A minibinder against EthD

The target was the ethyl tert-butyl ether degradation protein EthD: MITRYALFEGKVKDGHTEAFRKAVIERILPKWKQFPHATDVRISFAESRDEGAPELSMILAINYPDLEAVEEALASPVRAEARAATEAVLAEFFEGRIHHHVMSASEFKL

The starting design was a minibinder of 75 residues: SPSRRAELAARARDLLARAQRATSLEEAFSLVDQILQALRAYRREKGGGEPDAQEREIRSIFWQAIDIVERLLSQ

Nothing was measured at the bench; all structures and effects on binding were computed.

The binder laid its second and third helices against a mostly helical stretch of the target. From helix 2, F29 rested on target A80, V32 on A75 and L36 on E71 and E72, while R43 formed salt bridges with target E68 and E71. From helix 3, R59 met target L67, F62 lay against E71 and A75, and W63 covered V70, L74 and V102. Farther along, binder I66, E70, L73 and S74 faced the region around two target arginines, R79 and R83. Each design below was compared with the parent sequence, meaning the best one up to that point. All mutations were in the binder.

Design 1. Helix 3 received I66→N and L73→E. I66 had touched target L74 and R79, with a backbone hydrogen bond to the latter, and L73 had touched target A80 and R83. Computed binding went up sharply, and both mutations were kept. N66 hydrogen-bonded to target R79, while E73 formed a salt bridge with that arginine and lay against R83. Binder E70 traded its bridge to target R83 for one to R4. Polar partners probably suited the arginines better than hydrocarbon did, though neither mutation was tested alone.

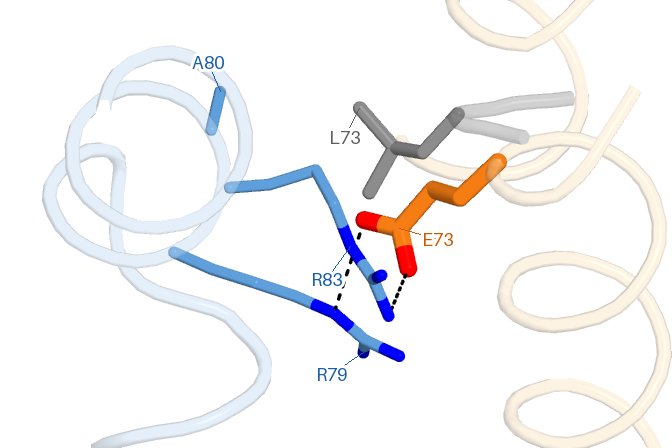
L73→E near target R79, A80 and R83, with the old side chain gray, the new one orange and target residues blue. The close-ups each come from a single predicted structure, whose polar contacts are dashed; the discussion ignores those that don't recur across predictions.

Design 2. F62→S replaced the helix 3 ring that lay against target E71. The design was expected to be a much weaker binder. It could not be placed on the target with confidence, so its contacts were unknown. Serine was presumably too small to supply the ring's packing surface.

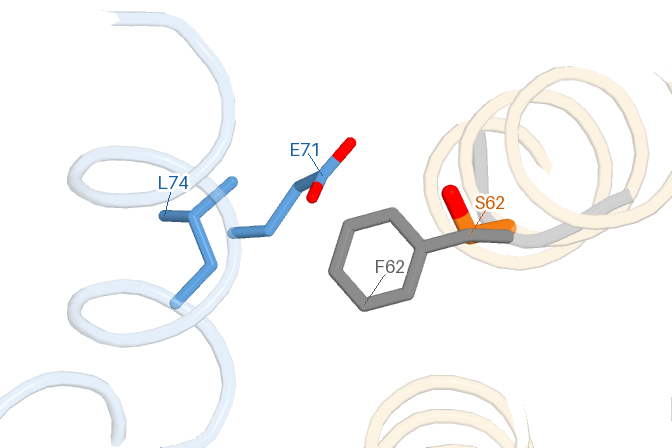
F62→S with target E71 and L74.

Design 3. N66→D and E70→T were made together. N66 had hydrogen-bonded to target R79, and E70 had bridged to target R4 and R79 while touching H100. Predicted affinity decreased greatly. Both new residues engaged target R79, D66 through a salt bridge and T70 through a hydrogen bond. The short threonine no longer reached R4 or H100 on the target's strands, a possible cause that could not be separated from the effect of D66.

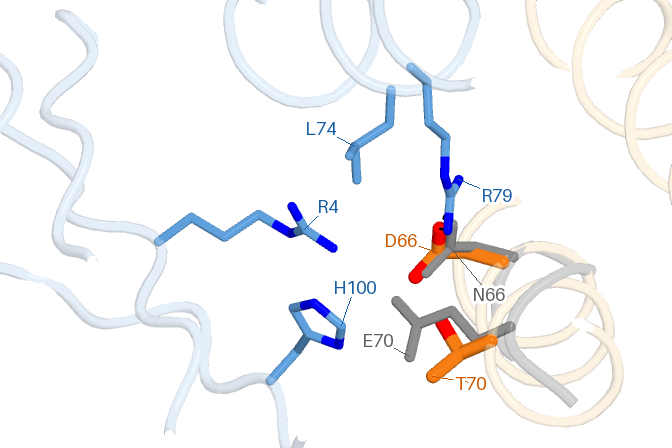
E70→T and N66→D with target R4, L74, R79 and H100.

Design 4. E70→K reversed the charge of the residue that met target R4, R79 and H100. The mutation was computed to be highly unfavorable. K70 lay against target H100 and hydrogen-bonded to it, but the glutamate's salt bridges were gone, as was the one from binder E73 to target R79. A positive charge was probably unwelcome so near the arginines.

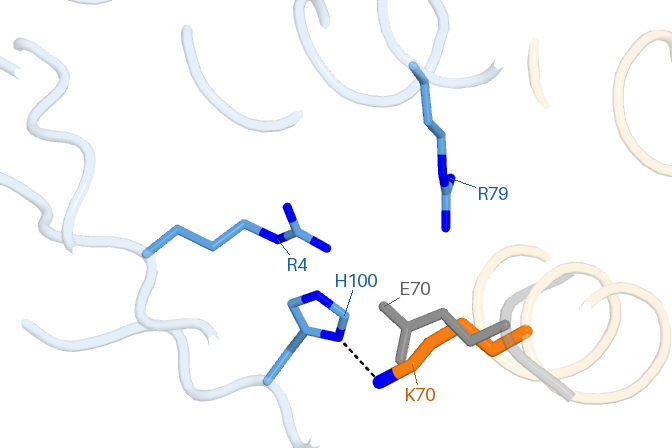
E70→K with target R4, R79 and H100.

Design 5. In helix 2, R40→K exchanged an arginine that formed a salt bridge with target E72. Predicted affinity increased greatly, and K40 entered the parent sequence. The lysine kept the positive charge but only grazed E72 in this model, so the contacts did not explain the gain.

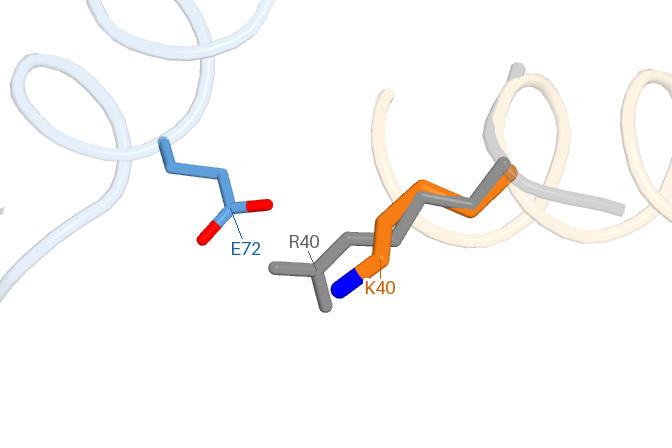
R40→K beside target E72.

Design 6. This design combined V32→F, L36→H and R59→M. V32 had no consistent contact in the parent sequence, L36 lay on target E71 and E72, and R59 brushed target E71. Computed binding went up, and all three mutations were carried forward. F32 reached target L74 and A75, H36 covered E71, E72 and A75, and M59 lightly touched L67 and E71. Binder E70 also gained a hydrogen bond to target H100. Fuller coverage of the nonpolar patch at L74 and A75 was a likely benefit, although no single mutation could be credited.

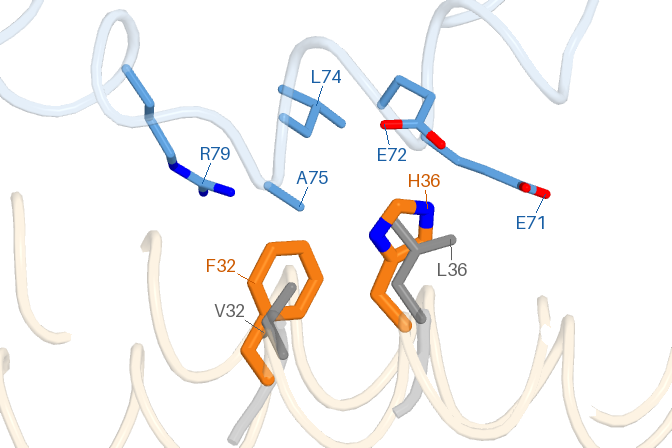
L36→H and V32→F with target E71, E72, L74, A75 and R79.

Design 7. E70→A and E73→K replaced two helix 3 glutamates. The first had engaged target R4 and H100, and the second had formed salt bridges with target R79 and R83. The pair was computed to be strongly unfavorable. The binder shifted, bringing A70 against target Q34 and letting K73 hydrogen-bond to the backbone of target K33, F35 and A38, while W63 left target V70. The two acids had apparently helped hold the helix in place over the arginines.

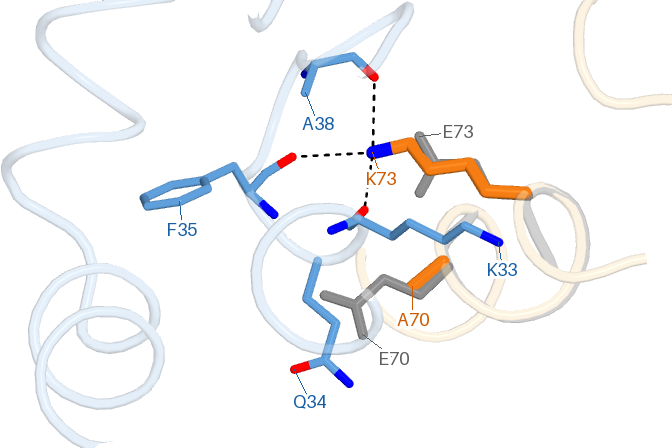
E73→K and E70→A near target K33, Q34, F35 and A38, with the old binder laid onto the new pose.

Design 8. E70→W put a large aromatic group in place of the glutamate that bridged to target R4 and hydrogen-bonded to H100. Predicted affinity was essentially unchanged, and the parent sequence kept E70. The tryptophan lay against target I98 and H100. Packing on this surface seemed to compensate for the lost polar bonds, suggesting that position 70 did not strictly need a negative charge.

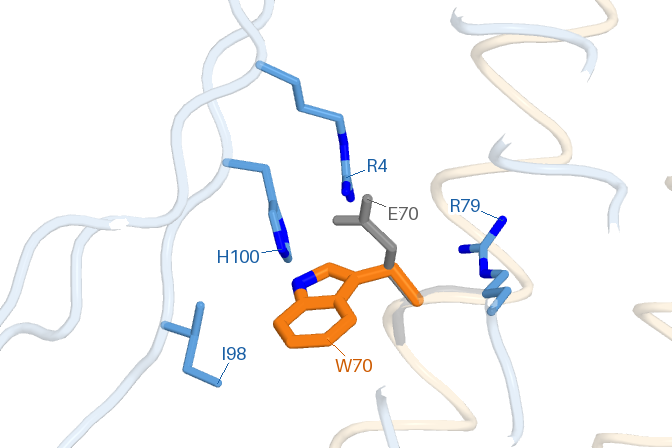
E70→W with target R4, R79, I98 and H100.

Design 9. F62→K placed a positive side chain where the ring had rested on target E71. Computed binding went down steeply. K62 still touched E71 and hydrogen-bonded to its backbone, but formed no salt bridge with it. Binder H36 gained a hydrogen bond to target E72. These bonds evidently could not replace a broad, rigid ring, even beside an acidic residue.

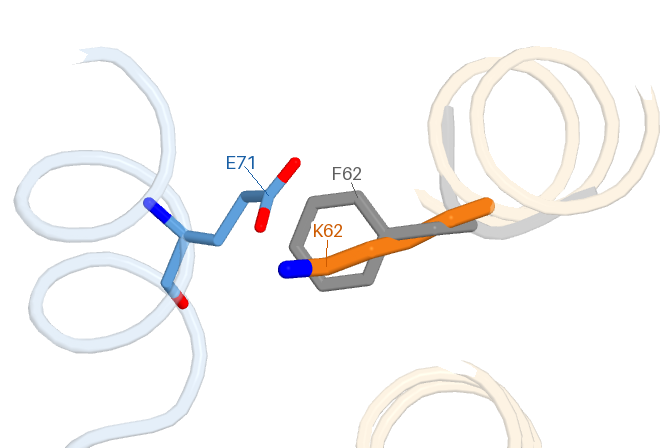
F62→K beside target E71.

Design 10. F29→Q and W63→R made two aromatic positions polar. F29 had lain on target A75 and R79, and W63 on target V70, L74 and V102. A far weaker binder was expected. Q29 only skimmed target L74 and R79, and R63 found no lasting partner. Lost hydrophobic packing was the likely cause, with each mutation's share unknown.

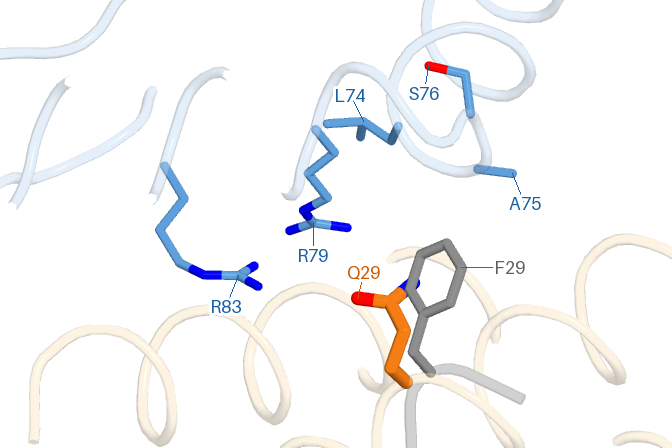
F29→Q with target L74, A75, S76, R79 and R83.

Design 11. F29→E was paired with E73→K, changing the ring on target A75 and R79 and the acid that bridged target R79 and R83. Predicted affinity decreased. E29 made only slight contact with target A80, as did K73 with target R83. Elsewhere, binder L25 and V69 picked up contacts with target R83, and E70 left target H100 and bridged to R79. These adjustments probably repaid only part of the lost packing and charge pairing.

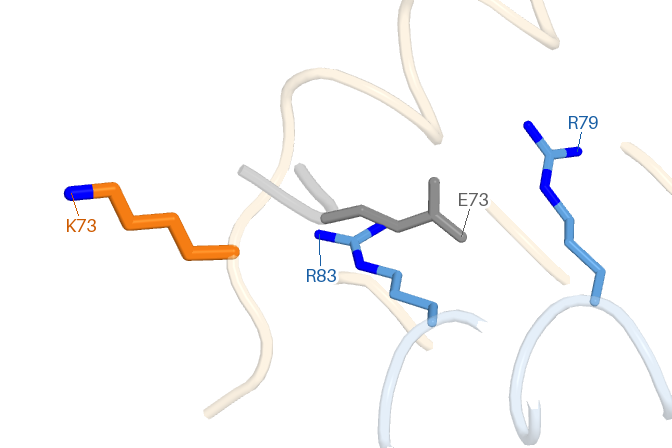
E73→K with target R79 and R83.

Design 12. The mutations were D33→Q, H36→V and N66→V. D33 had grazed target A75, H36 had covered target E71, E72 and A75, and N66 had hydrogen-bonded to target R79. Together they were computed to be very unfavorable. Q33 gained a hydrogen bond to the backbone of target A75, but V36 retained only A75 and V66 scarcely reached target L74 and R79. Binder W63 also lost target V70 and L74. The several losses plausibly outweighed the new bond.

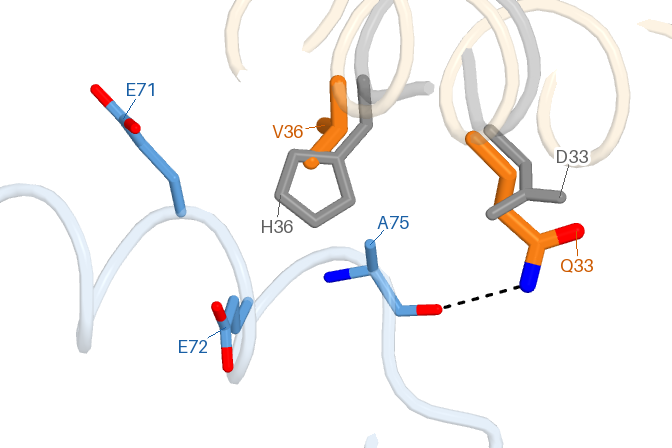
H36→V and D33→Q with target E71, E72 and A75.

Design 13. R43→Q and F62→Y altered two neighbors of target E71. R43 had bridged to it while touching target E68, and F62 had rested against it. Computed binding went down by a wide margin. Y62 kept the packing and added a hydrogen bond to the E71 backbone, whereas Q43 merely brushed E68. Binder E73 lost its bridge to target R83. The missing salt bridges offered one explanation, but a cost from the tyrosine hydroxyl could not be excluded.

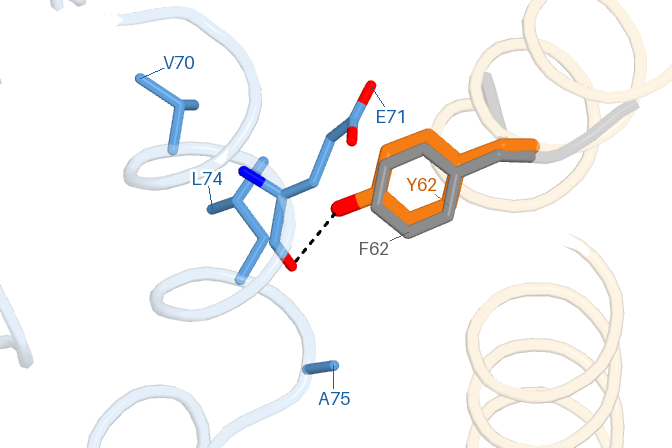
F62→Y with target V70, E71, L74 and A75.

Design 14. F32→I was combined with two returns to starting residues, K40→R and M59→R. In the parent sequence, F32 lay on target L74 and A75, K40 now bridged to target E72, and M59 grazed target L67 and E71. A large decrease in predicted affinity followed. I32 and R59 made only faint contacts, and R40 held none steadily. Binder E70 also lost its hydrogen bond to target H100, and E73 its bridge to target R83. The result agreed with the preference for lysine in design 5, and thinner packing at position 32 may have added to the cost.

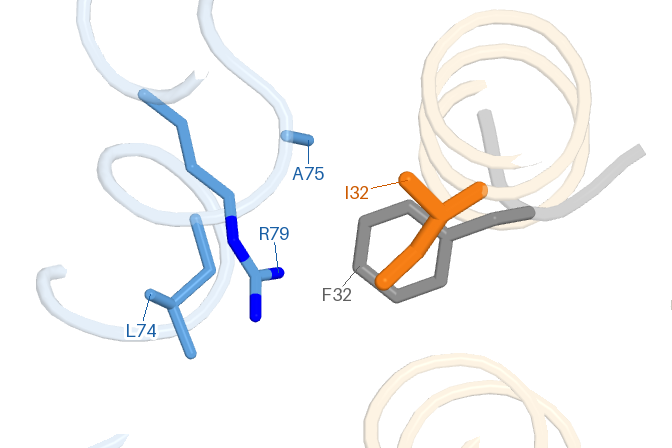
F32→I with target L74, A75 and R79.

Design 15. F32→Y added a hydroxyl to the ring on target L74 and A75. This design was expected to be a much weaker binder. Y32 preserved both contacts and gained a hydrogen bond to target R79, so the contacts did not account for the result. One possibility was that stripping water from the hydroxyl cost more than the bond returned.

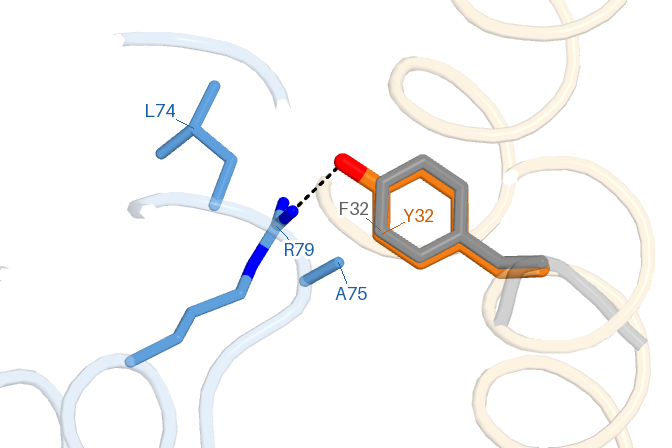
F32→Y with target L74, A75 and R79.

Design 16. W63→F put a smaller ring at the position covering target V70, L74 and V102. The mutation was computed to be unfavorable. F63 lay on target L67, V70 and E71, and binder F62 took up contact with target L74. Phenylalanine seemed too short to span from the target's helix to V102 on its strand.

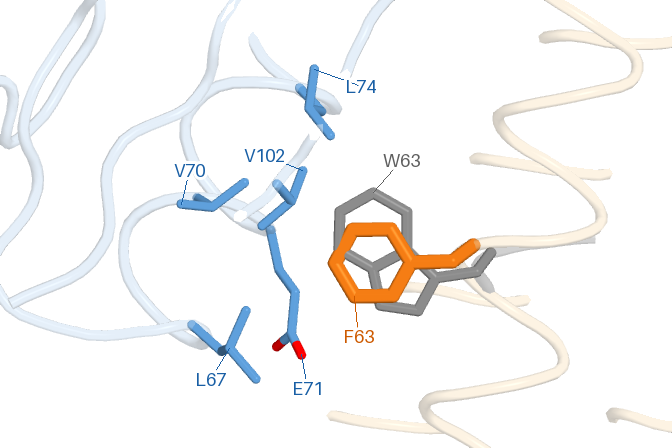
W63→F with target L67, V70, E71, L74 and V102.

The best of the series was design 6, which was expected to be a far stronger binder than the start and had a confidently modelled interface. It carried V32→F, L36→H, R40→K, R59→M, I66→N and L73→E.

Its sequence was: SPSRRAELAARARDLLARAQRATSLEEAFSLFDQIHQALKAYRREKGGGEPDAQEREIMSIFWQANDIVERLESQ

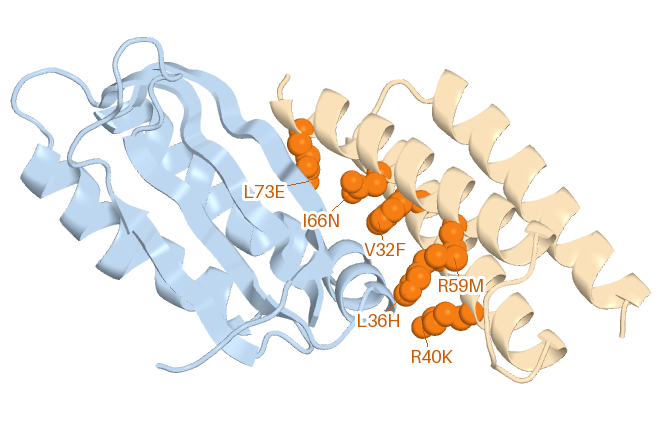
The whole final complex, with the target pale blue, the binder pale orange and side chains that differ from the start as orange spheres.

The predictions favored an aromatic center flanked by complementary charges. In the center, binder F32, F62 and W63 covered target V70, E71, L74, A75 and V102, and single mutations supported each choice. Binder F29 and H36 extended this surface, though they were changed only in combinations. Opposite target E68, E71 and E72, the favored binder was basic, with R43 and with lysine rather than arginine at position 40. Opposite target R4, R79 and R83 it was polar or acidic, with N66, E70 and E73, although tryptophan served about equally at position 70. The predictions argued against lysine facing those arginines, small or charged replacements for the central rings, a smaller ring at position 63 and a hydroxyl on the ring at position 32.